User: How does this starting nanobody sit on its target, an alanine racemase C-terminal domain-containing protein from Actinomycetota?

Target: MSSRANPGKLRRELRFDRTIVNQNLSSLSLEFDTVKPLISAMNEPNGLLDLHGTELLLLEKVLGLRTEKPAVSLVGELVSVKQVPQGTGVSYGYLSRTSNQSNLALVALGFSDGLPRSATNLLRAGIAGQVFGGIGRIAMDQCVFDIGDAKFEVGSEVTLFGAHYSLEALAKDSGFTPLEILGRITARVTRTWVE

Starting nanobody: QVQLVESGGGLVQPGGSLRLSCAASGFTFRDYQLYWVRQAPGKGPEWLSHMLLLFNKIKYTDSVKGRFTISRDNAKNTLYLQMNSLKPDDTAVYYCVARNILDPTIQYWGQGTQVTVSS

In silico complex, binder last:
């Protein structure tokens, strides 16, 4: 059952799709065991800092970072939902305001996890097959999404980048490369592998 | 211009040894997966061994494992194949092959060197 958070811990995952990785390796005439040092670097905090030149280019191809089927997603947890009236200020500094009465979803991923602060108001959250826009500044430990009239349970899985909003799109919107964003993801985010 | 030039082939008796060399120019080994391939008369190519320098990975096919050793000298840009306990079945033309890690359709072949194992 891969749908449940670890009890007693907020879900923060950098999730890798082994099937997509293996497909990309096959097209490069490589095997997973052959590139294990590269895979290990992805699993370690700051591990990408030890990679150079061809290693980084190979990683980009293995993860499909420039394709329609990237092998990596960032997953967080919904920790609060609050209904607010039209014109409500959001996050510290109140730089953004709701345009309607809305439910605001608070997600436990912030810039201390590696989200670029330059993506303020640009994030796209995937929740239960729906996509919602970020609102307000990205805080140290959390970010906020305007989910309109939608209702979701606390503990729900929230995808920050993945199939709905690619890492490449987030990188473009925030002024980084996909590898720069991946390299910023901190140790607090667990690296996991799925089939 | 990329070139791979094999040398060290010849006639040897069963049980003997040979060391093949492959001098490379026009590229750096680090960005390539390196192979020794042989082709016996009337048969298709057999990919014997490969070396991926990027991760220090070496593999051999079962037919040569324990008898053949692939190695390199990066200063000389040269790949080697040490062949021990040679058998008549090892008789073939031996090729050095370099395949680009990022695009395997980019590959370079040497001209080959003949190895003949007979009494």
């Amino acid at each position: 059952m891969s749908s449940r958070a670890n009890p007693g811990k907020l879900r923060r995952e950098l999730r890798f799709d082994r099937t997509i990785v293996n497909q990309n390796l096959s097209s490069l005439s490589l095997e997973f065991d052959t590139v294990k040092p590269l895979i290990s670097a992805m699993n370690e905090p700051n591990g990408l800092l030890d990679l150079h030149g061809t290693e980084l280019l190979l990683l980009e191809k293995v993860l499909g970072l420039r394709t329609e089927k990237p092998a990596v997603s960032l997953v967080g947890e919904l920790v609060s939902v609050k209904q607010v009236p039209q014109g409500t200020g959001v996050s510290y500094g109140y730089l953004s305001r709701t345009s309607n009465q809305s439910n605001l979803a608070l997600v436990a991923l912030g810039f201390s996890d590696g989200l670029p602060r330059s993506a303020t108001n640009l994030l796209r959250a995937g929740i239960a097959g729906q996509v919602f826009g970020g609102i307000g500044r990205i805080a140290m430990d959390q970010c906020v999404f305007d989910i309109g009239d939608a209702k979701f349970e606390v503990g729900s899985e929230v995808t920050l980048f993945g199939a709905h909003y690619s890492l490449e799109a987030l990188a473009k919107d925030s002024g980084f490369t996909p590898l720069e964003i991946l390299g910023r993801i901190t140790a607090r985010v667990t690296r996991t592998w799925v089939e | 211009q990329v070139q791979l030039v094999e040398s060290g082939g010849g006639l040897v008796q069963p049980g003997g040894s040979l060391r093949l060399s492959c001098a490379a120019s026009g590229f750096t080994f680090r960005d390539y997966q390196l192979y020794w391939v042989r082709q016996a008369p009337g048969k298709g190519p057999e990919w014997l061994s490969h070396m991926l320098l990027l991760f220090n990975k070496i593999k051999y096919t079962d037919s040569v494992k324990g008898r053949f050793t692939i190695s390199r000298d990066n200063a000389k840009n040269t790949l080697y194949l040490q062949m021990n306990s040679l058998k008549p079945d090892d008789t073939a033309v031996y090729y050095c092959v370099a395949r680009n890690i990022l695009d395997p359709t980019i590959q370079y072949w040497g001209q080959g060197t003949q190895v003949t194992v007979s009494s």

Reply: It rests on a largely helical patch. CDR2 covers target T34, V35, P37 and L38, CDR3 reaches target L28, L57 and K61, and both meet at target L58. CDR1 makes polar contacts with target T54 and E55. Numbering is sequential along each chain. Every structure and outcome here reflects how a prediction model sees the interface, not a laboratory measurement.

User: What happens with R99H and L102I in CDR3?

Reply: R99 grazes target S29, while L102 lies against target T54, L57, L58 and K61. The variant ranks far lower than the start, with no reliable placement. Either change could disturb the loop's fit.

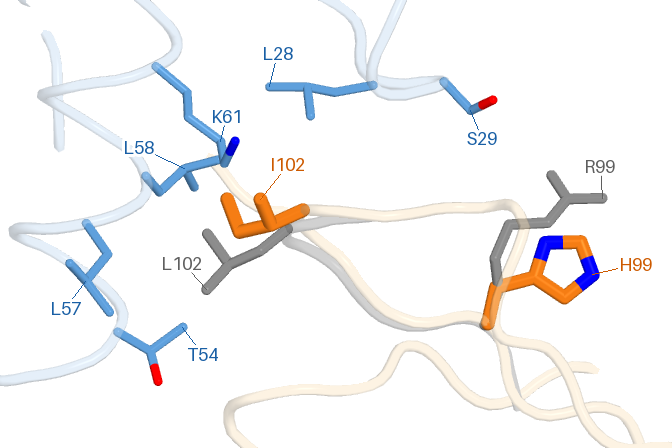
L102I and R99H overlaid on the earlier pose, with old side chains gray, new ones orange and target residues, including S29 and L58, blue. Throughout, dashed lines are the polar contacts of just the one model drawn; the discussion ignores those that don't recur across predictions.

User: What about F55L in CDR2 with P104F in CDR3?

Reply: F55 covers target V35, P37, L38 and L58, and P104 meets target L28. This pair is far inferior by the score, and its position is uncertain. Leucine may underfill the hydrophobic patch, or replacing proline may loosen CDR3.

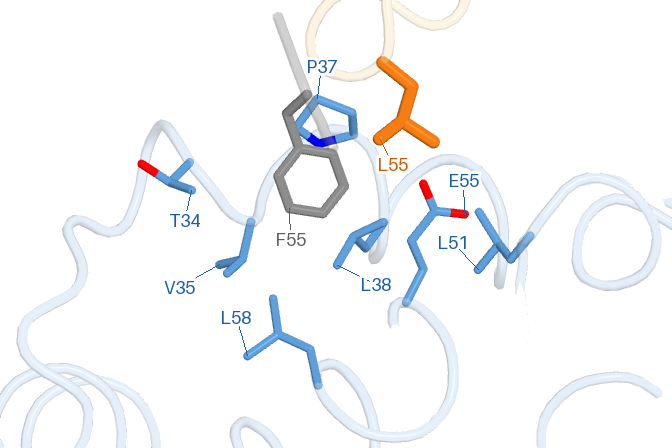
F55L beside target V35, P37, L38 and L58.

User: And I101L with T105S, both in CDR3?

Reply: I101 touches target L58, and T105 has no lasting partner. The variant ranks higher and becomes the running best. L101 spans target L30 and L58, and binder Q33 gains a hydrogen bond to the target L28 backbone, though binder L102 leaves target T54. Leucine branches farther from the backbone, which may help it bridge the two leucines, but T105S could also contribute.

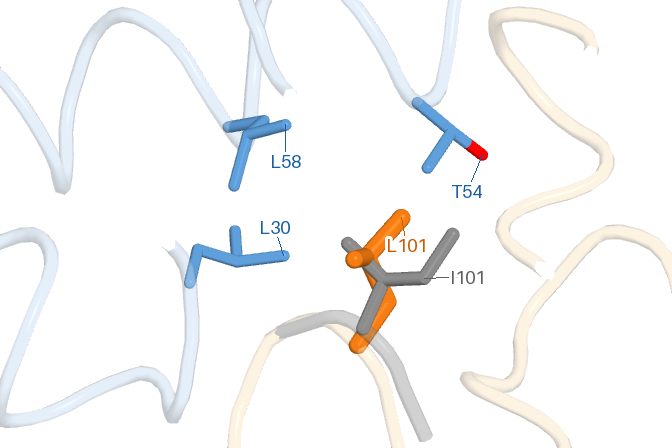
I101L near target L30, T54 and L58.

User: How does D31L in CDR1 fare with L101R?

Reply: D31 hydrogen-bonds to target T54, and L101 bridges target L30 and L58. The result ranks far lower, without a dependable pose. Leucine cannot keep that side-chain bond, and arginine's charge probably suits the greasy surface poorly.

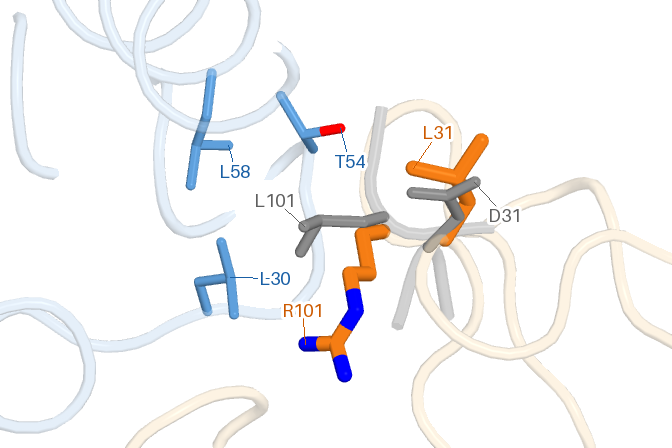
L101R and D31L overlaid on the earlier pose, by target L30, T54 and L58.

User: What do R99E and L101F do?

Reply: R99 brushes target S29, while L101 contacts target L30 and L58. By the score, the variant is far inferior, and no clear arrangement emerges. The reversed charge or the bulky ring could be responsible.

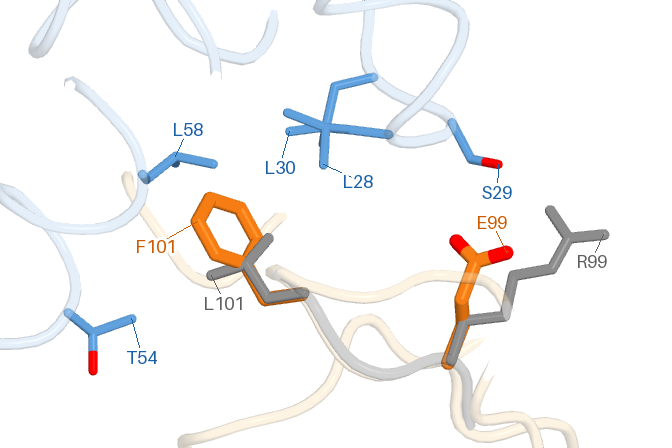
L101F and R99E superposed on the earlier pose, near target S29, L30 and L58.

User: How about Q33E in CDR1 with F55L?

Reply: Q33 bonds to the target L28 backbone and touches target L30, while F55 covers target V35, P37 and L58. This ranks far lower and cannot be placed reliably. Glutamate lacks glutamine's hydrogen-bond donor, which may compound the loss of the ring.

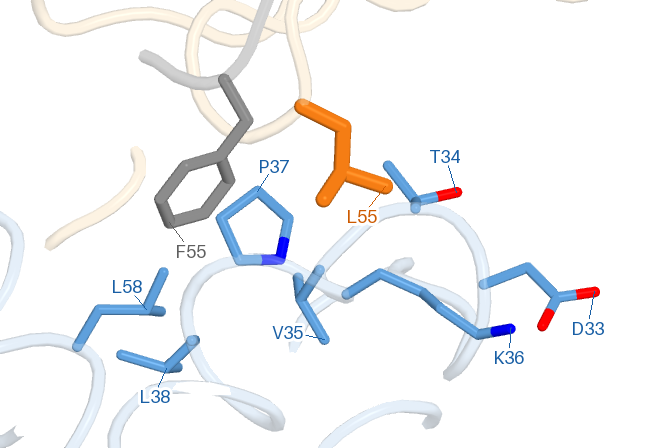
F55L overlaid on the earlier pose, beside target V35, P37 and L58.

User: And D31H with L102D?

Reply: D31 bonds to target T54, and L102 rests on target L57, L58 and K61. The pair ranks far lower, leaving the pose unresolved. Aspartate beside two leucines is a plausible cost, even with a lysine nearby, though histidine may share the blame.

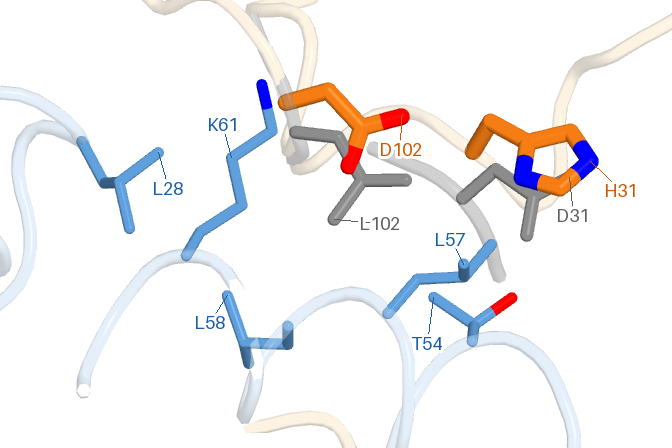
L102D and D31H superposed on the earlier pose, by target T54, L57, L58 and K61.

User: What comes of R30S in CDR1 and H50R in CDR2?

Reply: Binder R30 now has no consistent contact, and H50 only skims target T34. The variant is far inferior by the score, with no trustworthy placement. Such sparse contacts do not explain the drop.

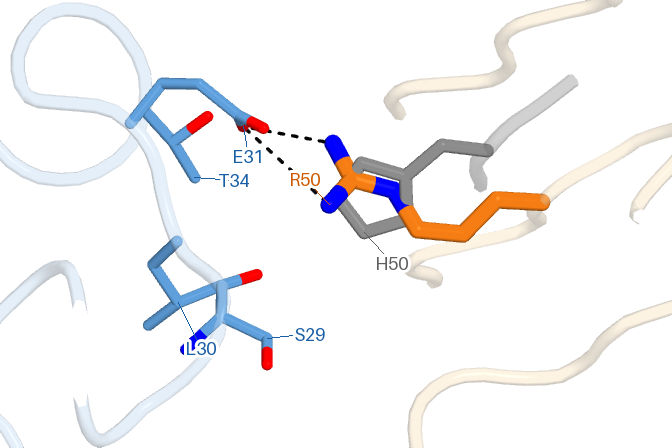
H50R near target S29, L30, E31 and T34.

User: Suppose L52Y in CDR2 joins L101F and P104N?

Reply: L52 meets target T34, L101 target L30 and L58, and P104 target L28. Together the mutations rank far lower and give no settled pose. Two added rings may crowd the interface, while asparagine gives up proline's rigidity.

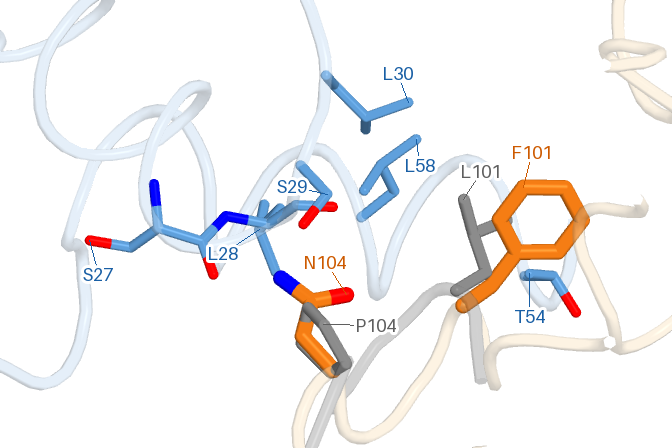
L101F and P104N overlaid on the earlier pose, near target L28, L30 and L58.

User: What about D31E, L54M and L102I?

Reply: D31 bonds to target T54, L54 in CDR2 leans on target E55, and L102 meets target L57, L58 and K61. The variant ranks lower. All three new residues touch target T54, but E31 makes no hydrogen bond there. Binder Q33 also loses target L30, and F55 loses target P37, suggesting a less snug fit overall.

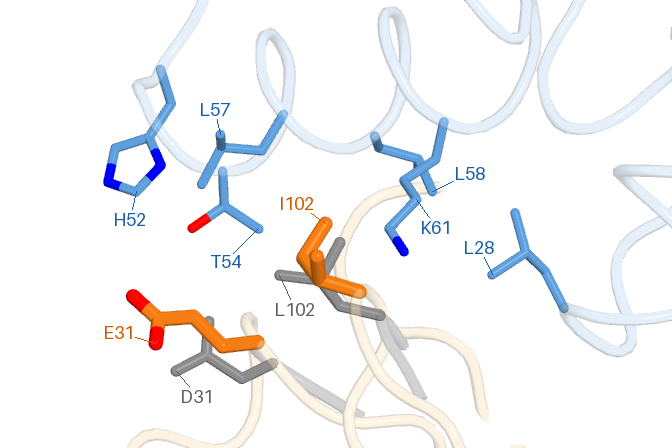
L102I and D31E beside target T54, L57, L58 and K61.

User: And R30K with L101Q?

Reply: R30 lacks a stable partner, whereas L101 lies on target L30 and L58. By the score this is far inferior, and the placement is uncertain. A polar amide between leucines is the likelier cause, although R30K is not tested alone.

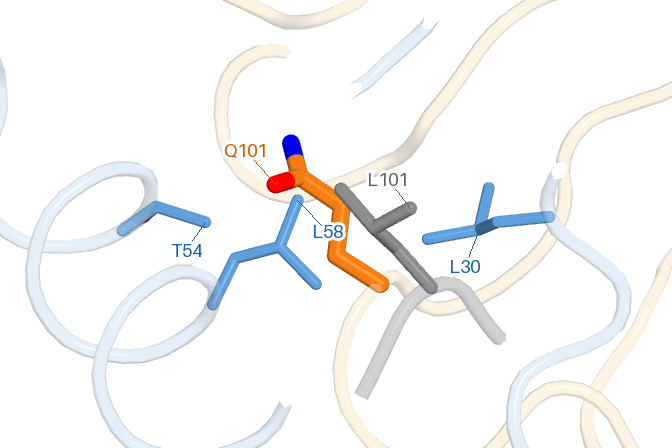
L101Q by target L30, T54 and L58.

User: How do L54R, K59N and L102S fare?

Reply: L54 touches target E55, and L102 target L57, L58 and K61. K59 in CDR2 forms a salt bridge with target E31 and a hydrogen bond with target T34. The variant ranks far lower, with no convincing pose. Giving up a charge pair and nonpolar packing together probably costs too much.

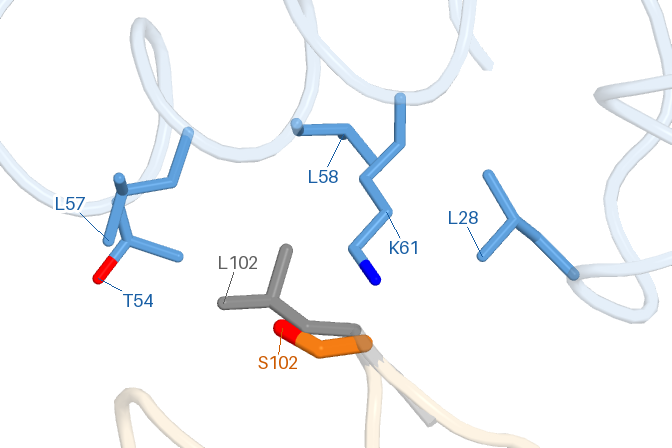
L102S superposed on the earlier pose, beside target L57, L58 and K61.

User: What happens with L52I and R99K?

Reply: L52 rests on target T34, and R99 grazes target S29. This variant is superior by the score, so both mutations enter the running best. I52 lightly touches target L30 and T34, K99 still grazes target S29, and binder L101 loses target L58. The contacts offer no clear reason for the gain.

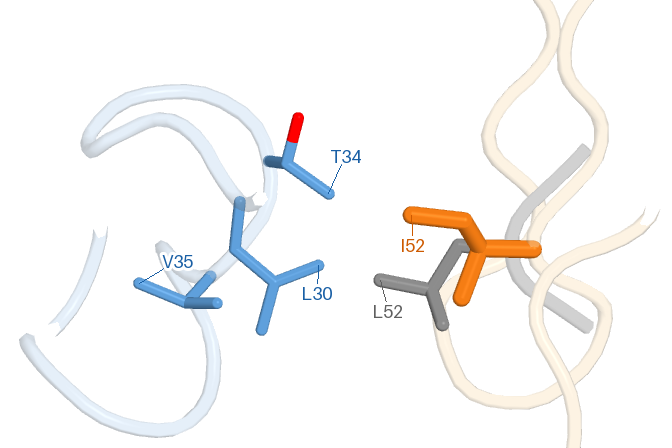
L52I near target L30, T34 and V35.

User: What if I52L is paired with F55L?

Reply: I52 skims target L30 and T34, while F55 spreads over target T34, V35, P37, L38 and L58. The pair ranks lower. L52 keeps the light contacts, but L55 reaches only target T34 and V35, and binder L101 leaves target L30. Hydrogen bonds gained from K59 to target T34 and K99 to target S29 apparently cannot offset the lost packing.

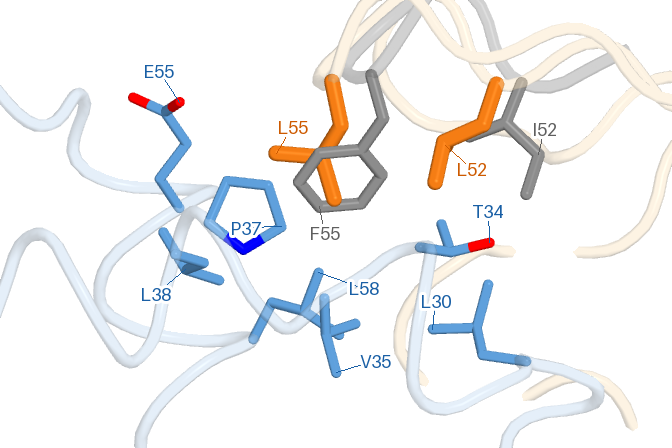
F55L and I52L beside target T34, V35, P37, L38 and L58.

User: And Q33H, K57H and N100P?

Reply: Q33 bonds to the target L28 backbone and touches target S29 and L30. K57 in CDR2 meets target T34, and N100 in CDR3 has no regular contact. The variant ranks higher and becomes the running best. Both histidines keep their predecessors' contacts, binder L54 gains target T54, L101 shifts from target L30 to L58, and K59 loses its salt bridge to target E31. Proline may steady CDR3, but no single mutation can take the credit.

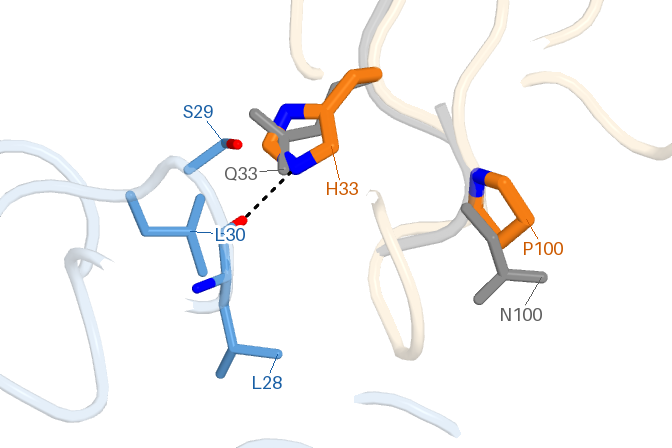
Q33H and N100P with target L28, S29 and L30.

User: What do D31S, H57Y and L102Q do?

Reply: D31 bonds to target T54, H57 touches target T34, and L102 covers target L57, L58 and K61. The result is inferior by the score. S31 and Y57 preserve their contacts, but Q102 retains only target K61, and binder L54 leaves target T54. Lost packing against the target leucines seems the likeliest reason.

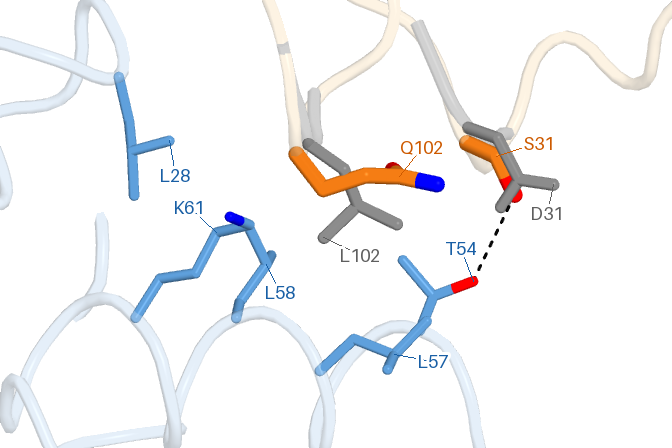
L102Q and D31S near target T54, L57, L58 and K61.

User: How about L54F with P104D?

Reply: L54 lies against target T54 and E55, and P104 against target L28 and S29. This ranks far lower. F54 keeps only target E55, while D104 still touches target L28 and hydrogen-bonds to target S29. Binder R30 gains a salt bridge to target E55, but L101 loses target L58. The polar gains may not repay poorer packing and a looser loop.

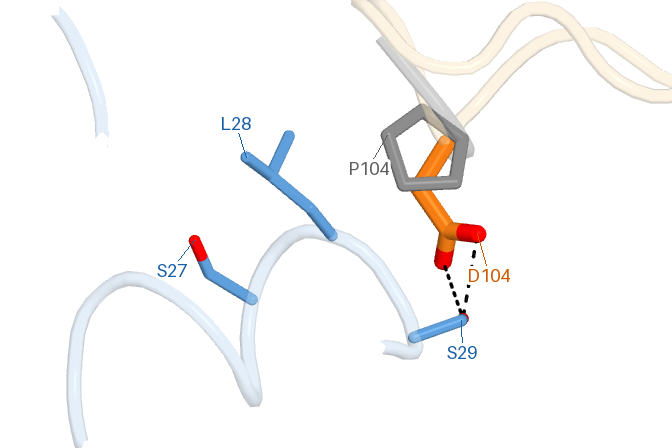
P104D beside target S27, L28 and S29.

User: And H33Q with F55L?

Reply: H33 bonds to the target L28 backbone and meets target S29 and L30, while F55 covers target T34, V35, P37, L38 and L58. The variant ranks lower. Q33 keeps only the hydrogen bond, and L55 loses target V35 and P37. Binder K59 and L101 regain target E31 and L30, respectively, but the two rings probably fill this surface better.

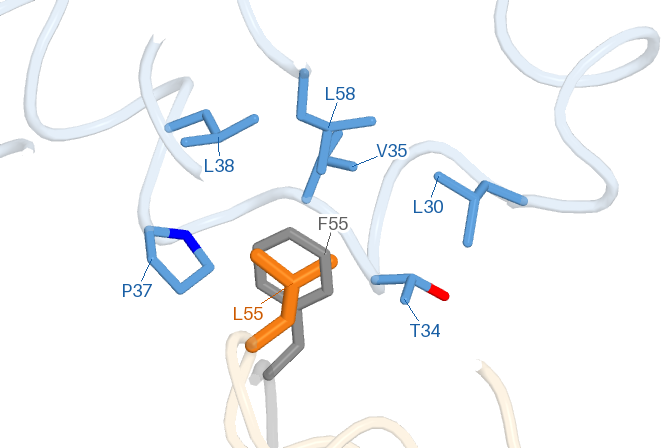
F55L among target T34, V35, P37, L38 and L58.

User: Which design is best overall?

Reply: It carries Q33H, L52I, K57H, R99K, N100P, I101L and T105S. It ranks far higher than the start, with a confidently predicted interface.

Final nanobody: QVQLVESGGGLVQPGGSLRLSCAASGFTFRDYHLYWVRQAPGKGPEWLSHMILLFNHIKYTDSVKGRFTISRDNAKNTLYLQMNSLKPDDTAVYYCVAKPLLDPSIQYWGQGTQVTVSS

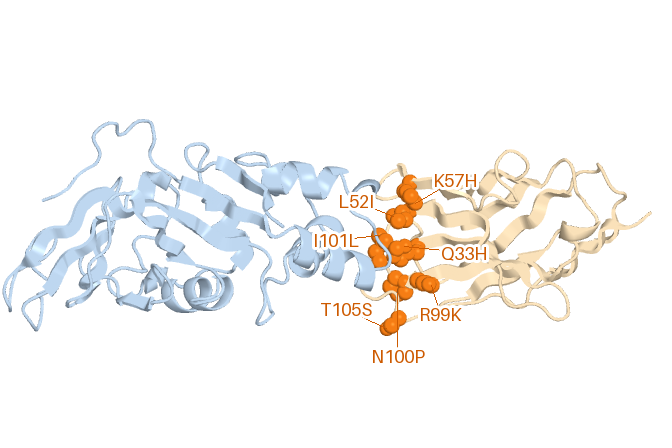
The final complex, with the target pale blue, the binder pale orange and side chains that differ from the start as orange spheres.

User: What does this target want from a binder?

Reply: The predictions favor a hydrophobic center around target L58. Binder F55 supplies a ring that also covers target V35, P37 and L38, L101 a moderately sized nonpolar side chain, and L102 another that reaches target L57 and K61. At the edges, they favor a short hydrogen-bonding residue at binder 31 for target T54, H33 for the target L28 backbone, L54 against target T54 and E55, and P104 against target L28 and S29.

They argue against shrinking binder F55 to leucine, putting polar or charged groups at 101 or 102, adding a ring at 101, or replacing P104. These are inferences, since the mutations come in groups. The recurring pattern is that an extra hydrogen bond or salt bridge does not make up for lost nonpolar packing.